Student: What surface does this minibinder cover on its target, a TlpA family protein disulfide reductase from the Bacteroidota/Chlorobiota group?

The target is: MNRFYLLALAGLVLAGCQTDASPSADSPLVEVEDATELIDHVIEEGNEITVLNFWATWCGPCRIEFPDLKAFDEEMEGQGVEVRFVSVDDGEMMPQVREFLNEQGVTERSFVSPDNTMLAGQLHPMYGASLPVTFVVDAEGIVRGAHLGVITKDRLAEMVQGVRDGTLDITTQI

The starting binder is: QKPILSPEELRALILRRAEELVRNDASDEEIKEVKDDLAEYSPEPKAAALRFLQAVREAKRRARQ

Tutor: It covers a hydrophobic patch formed by the target's A35, I39, L123, I142 and V143, bordered by the acidic D34, D40 and E140. The binder meets it mainly with helix 3. Every structure and binding outcome here is computed rather than measured.

Student: The first round swaps the binder's R11E, A47S and L50F. What happens?

Tutor: Together they are predicted to boost binding greatly, and this becomes the template, the design that further swaps build on. In helix 3, F50 keeps leucine's contacts with the target's A35, I39 and L123 and also reaches V143, so the larger ring may fill the patch better. S47 only grazes target G121 and Q122, while E11, in helix 1, loses the contact with target I174. Binder R57 also trades backbone hydrogen bonds for a salt bridge to target D40. No single swap can take the credit.

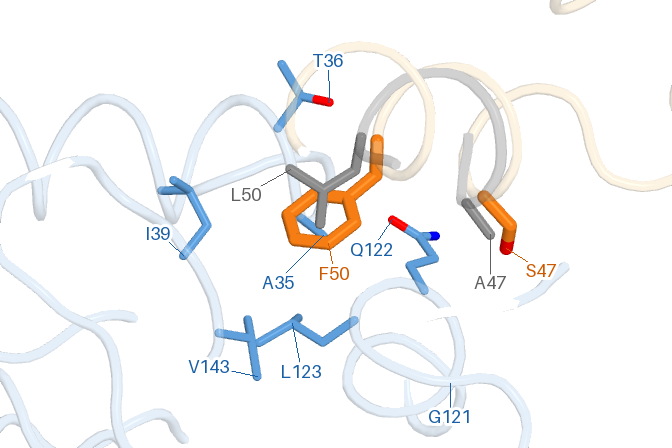
L50F and A47S near target A35, I39, Q122, L123 and V143, with old side chains gray, new ones orange and target residues blue. Here and below, any dashes link polar atoms that lie close in one sampled model; the text counts only contacts that most of the models share.

Student: What about S47G with F50I?

Tutor: The calculation strongly disfavors them. I50 touches the target's A35 and Q122 but loses I39, L123 and V143, while G47 still skims Q122. The binder shifts, bringing helix 1 against the target around P125, and R57 loses its salt bridge. A shorter, branched side chain may be unable to stand in for the ring.

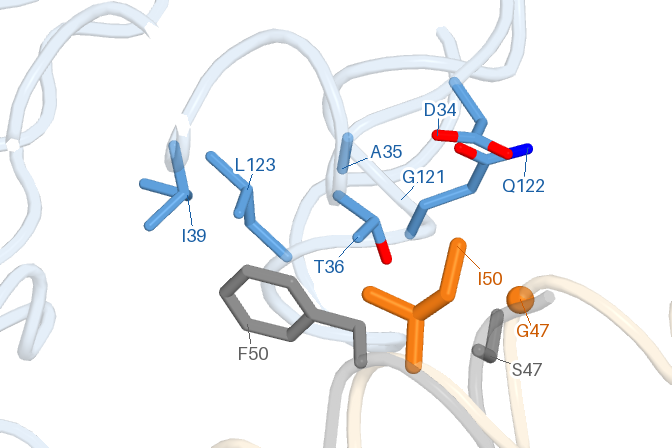
F50I and S47G near target A35, I39, Q122 and L123.

Student: And R51N with R57M, both in helix 3?

Tutor: That variant is predicted to bind far worse. Position 51 is peripheral with either residue. M57 still lies against the target's G141 and I142, but it loses I43 and, being uncharged, the salt bridge to D40. That lost pairing is a plausible cause.

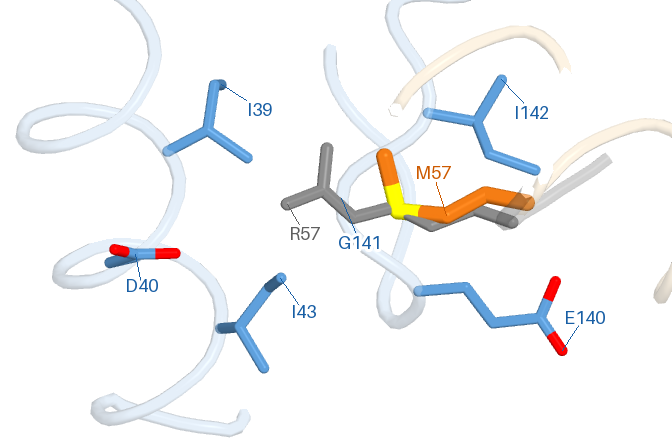
R57M near target D40, I43, G141 and I142.

Student: How do K60R and R61F fare, near the end of that helix?

Tutor: They are predicted to bind better, and both join the template. Position 60 has no lasting target contact before or after. R61 forms salt bridges with the target's D138 and E140 but sits near the like-charged R144, whereas F61 rests on I142. Replacing that repulsion with a hydrophobic contact may outweigh the lost bridges and binder Q54's lost hydrogen bond to the target's V143 backbone.

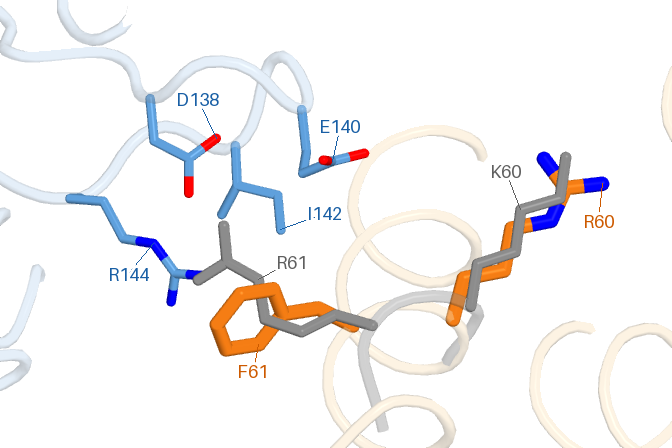
R61F and K60R near target D138, E140, I142 and R144.

Student: What comes of S47D, F50H and R64K?

Tutor: They are predicted to diminish binding sharply. No reliable placement of the binder emerges, so the new contacts are unknown. Histidine puts a polar ring where F50 meets the hydrophobic patch, which seems a poor match. D47 also adds a charge near target Q122, and K64 alters the residue that pairs with target E140 in the template.

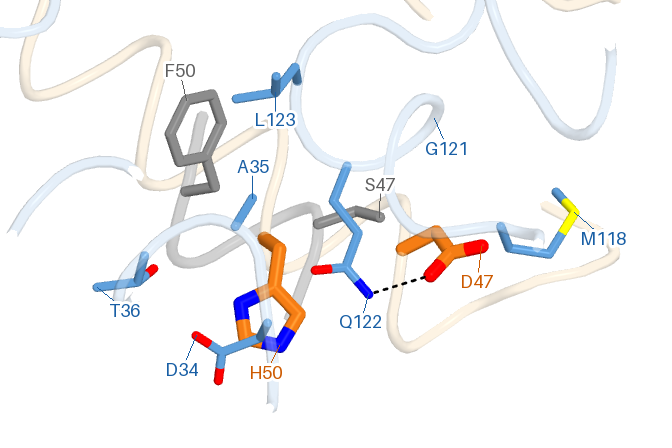
F50H and S47D near target D34, A35, Q122 and L123.

Student: Suppose the swaps are Q54M, R57V and F61L.

Tutor: The set is heavily disfavored by the calculation, which cannot settle on a bound arrangement. In the template, Q54 lightly brushes the target, R57 pairs with D40 and F61 covers I142. All the replacements are hydrophobic, but valine cannot form the salt bridge and leucine offers less surface than the ring, so both may cost something.

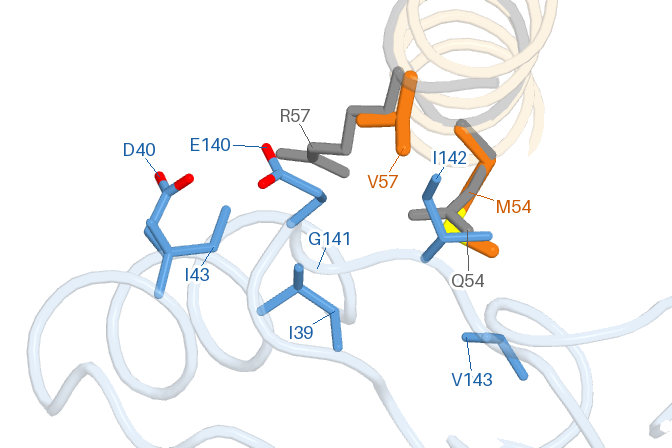
R57V and Q54M near target I39, D40, I142 and V143, with the variant laid onto the template's pose.

Student: What do A49S and R64Q do?

Tutor: Predicted binding is much worse. Position 49, in helix 3, just grazes target T36 either way. Neutral Q64 gives up arginine's salt bridge to target E140, and the unchanged R57 loses its contacts with D40, G141 and I142. R64 may help hold this end of the helix in place, though A49S could also contribute.

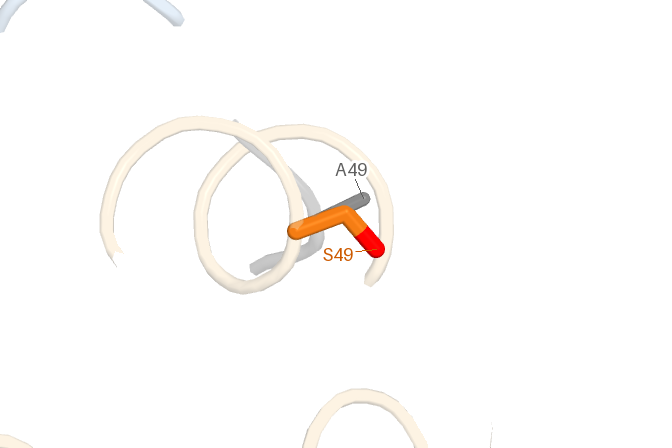
A49S, with no target residue close enough to be drawn.

Student: And F50Y together with E58V?

Tutor: The calculation disfavors this pair by a wide margin. Y50 keeps the target's A35 and L123 and picks up Q122, but loses I39 and V143. Its hydroxyl may be awkward to bury among nonpolar side chains. V58, in helix 3, keeps glutamate's contact with target I142 and adds I170, so its contacts show no obvious penalty.

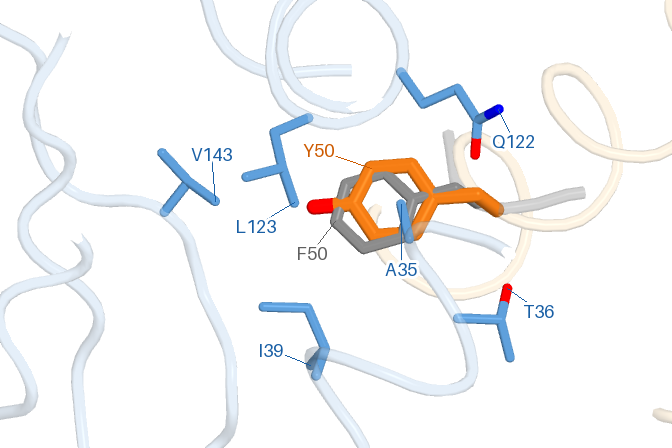
F50Y near target A35, I39, Q122, L123 and V143.

Student: How about L53T and R57Y?

Tutor: These are predicted to diminish binding greatly. L53 sits against target T36, which the smaller threonine hardly reaches. Y57 contacts the target's I43, G141 and I142 and hydrogen-bonds to D40, but a neutral hydroxyl may be a weak substitute for arginine's charge. Either change could be responsible.

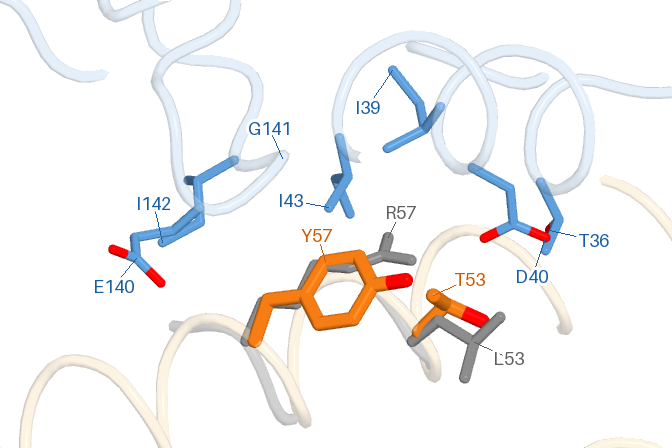
R57Y and L53T near target T36, D40, I43 and I142.

Student: What follows from K46M, F50Y and R57I?

Tutor: The variant is predicted to bind far worse, and its position on the target is uncertain. K46, in helix 3, pairs with target D34 in the template, as R57 does with D40. Methionine and isoleucine remove both positive charges, while tyrosine adds a hydroxyl at the hydrophobic patch, so there are several possible causes.

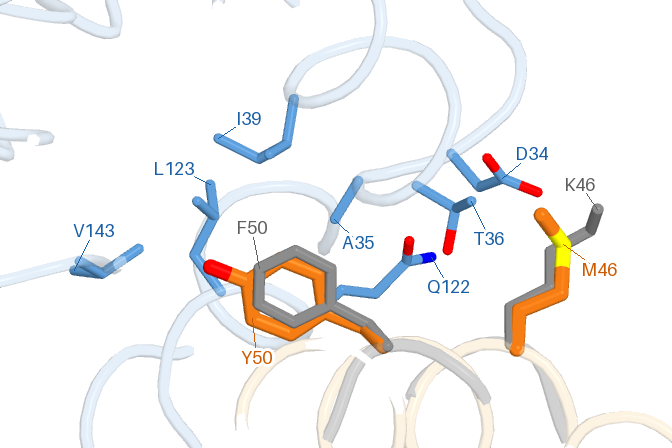
F50Y and K46M near target D34, A35, I39 and L123, with the variant superposed on the template's pose.

Student: And if the round is K46P with F61Y?

Tutor: It is strongly disfavored by the calculation, with no trustworthy complex to inspect. Proline cannot replace lysine's salt bridge to target D34 and may disturb the helix. Tyrosine makes the ring that rests on target I142 more polar, but its own effect is unknown.

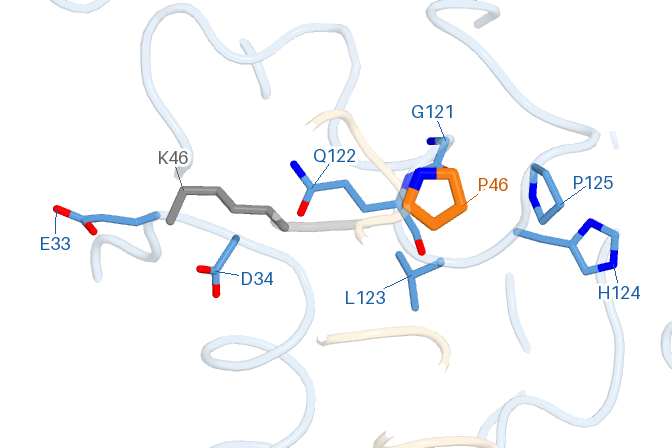
K46P near target E33, D34 and Q122, with the variant overlaid on the template's pose.

Student: What about the binder swaps E33A, S47G and F61R?

Tutor: A large drop in binding is predicted. Position 33, in helix 2, stays clear of the target, and G47 only skims Q122. R61 loses the ring's contact with target I142 and again sits near R144. That fits the earlier gain with phenylalanine, although glycine might also loosen helix 3.

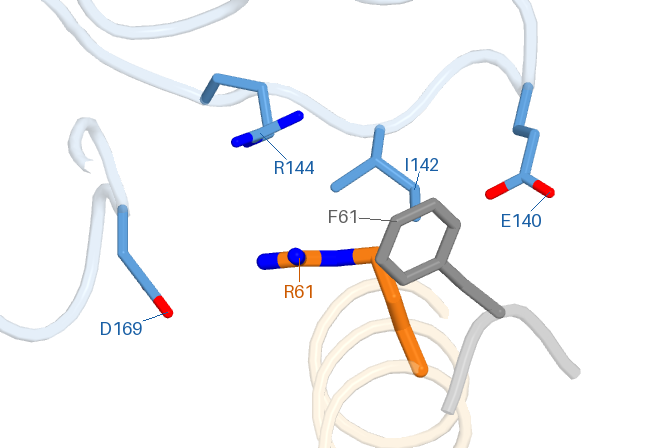
F61R near target E140, I142 and R144.

Student: How does F50Y do with Q54S?

Tutor: This combination is predicted to bind much worse. Y50 keeps the target's A35, I39 and L123 but again misses V143. The shorter S54 skims G141 and I142 without reaching I39 or V143 as glutamine does. Further along, R57 loses its bridge to D40 and F61 leaves I142, suggesting that small changes here alter how the helix sits.

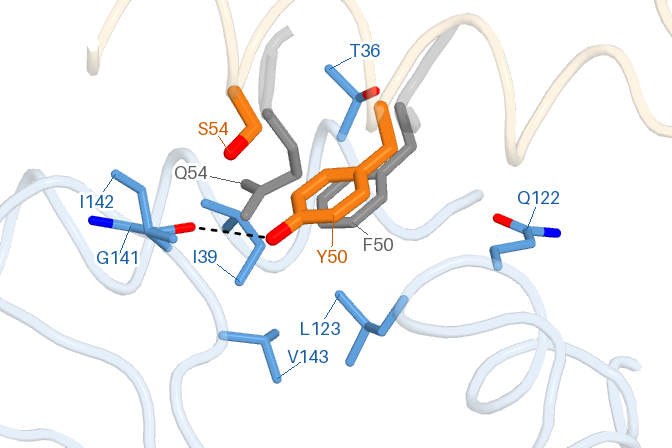
F50Y and Q54S near target I39, L123, I142 and V143.

Student: What is the outcome for R57H and F61D?

Tutor: They are predicted to diminish binding substantially, and no dependable binding geometry is found. Histidine is shorter than arginine and mostly neutral, so it probably pairs poorly with target D40. Aspartate replaces the ring on target I142 with a negative charge, which could also be repelled by E140.

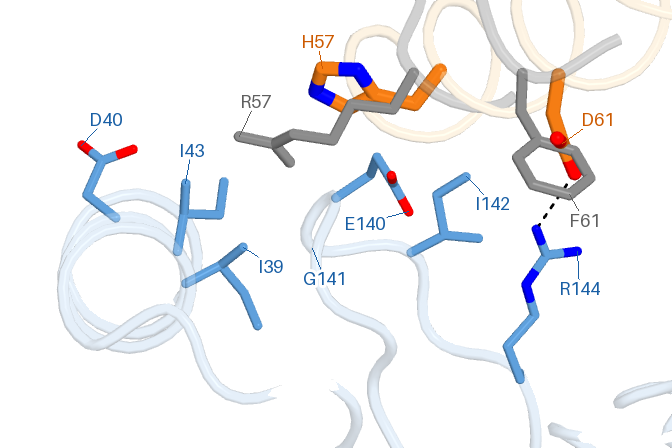
R57H and F61D near target D40, E140, I142 and R144.

Student: And S47T, A49H and Q54I?

Tutor: The calculation disfavors them. The binder shifts: T47 meets target P125, H49 loses alanine's light touch on T36, and I54 moves onto A35 and T36. Helix 1 gains contacts around P125, but K46 loses D34 and F50 loses A35. The new contacts apparently do not make up for the old ones.

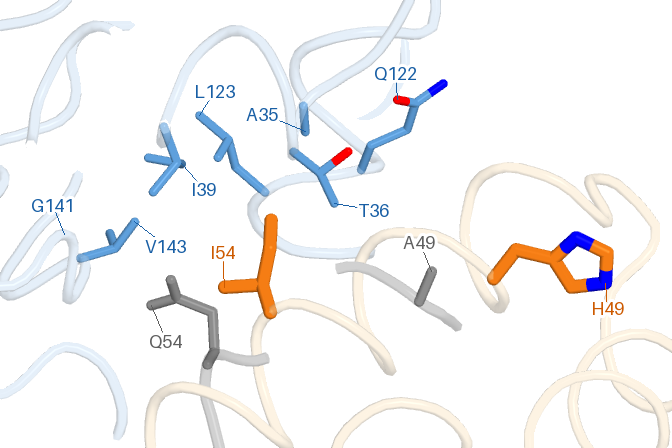
Q54I and A49H near target A35, T36, I39 and V143.

Student: What do S47V and F50I give?

Tutor: This variant is predicted to bind far worse, and the calculation cannot place it with confidence. Isoleucine again removes the ring that spans the hydrophobic patch, while valine adds bulk beside the target's G121 and Q122. Both branch close to the backbone, which may also suit the helix poorly.

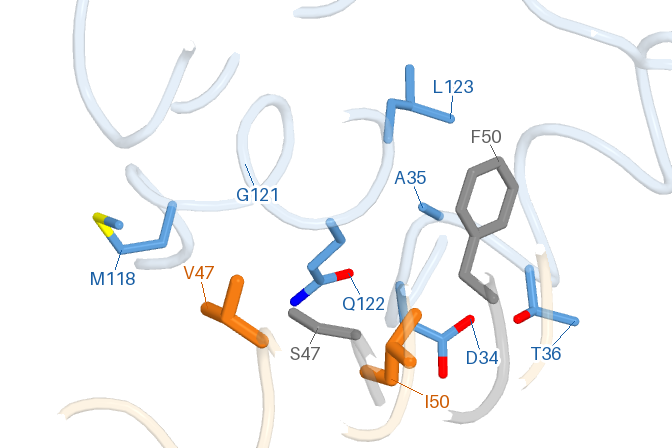
F50I and S47V near target A35, G121, Q122 and L123.

Student: Which design is best overall?

Tutor: The template carrying R11E, A47S, L50F, K60R and R61F. It is predicted to bind far better than the starting design, and its interface is modelled with confidence.

Its sequence is: QKPILSPEELEALILRRAEELVRNDASDEEIKEVKDDLAEYSPEPKSAAFRFLQAVREARFRARQ

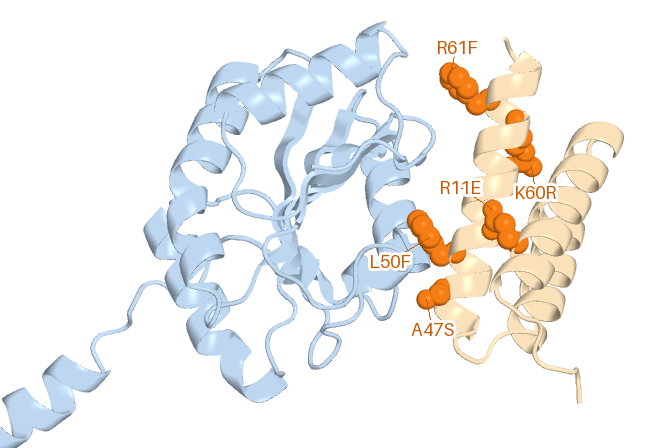
The whole final complex, with the target pale blue, the binder pale orange and side chains that differ from the start as orange spheres.

Student: So what does this target want from a binder?

Tutor: The predictions favor a helix with hydrophobic contacts flanked by positive charges. They favor phenylalanine at binder position 50, against the target's A35, I39, L123 and V143, and another at 61, on I142. L53 rests on target T36 and E58 on I142. Binder K46, R57 and R64 form salt bridges with target D34, D40 and E140, respectively.

They argue against isoleucine or polar rings at 50, a charge at 61, and giving up those salt bridges, especially the arginine at 57. Because the swaps always come in groups, each of these preferences is an inference from the overall pattern.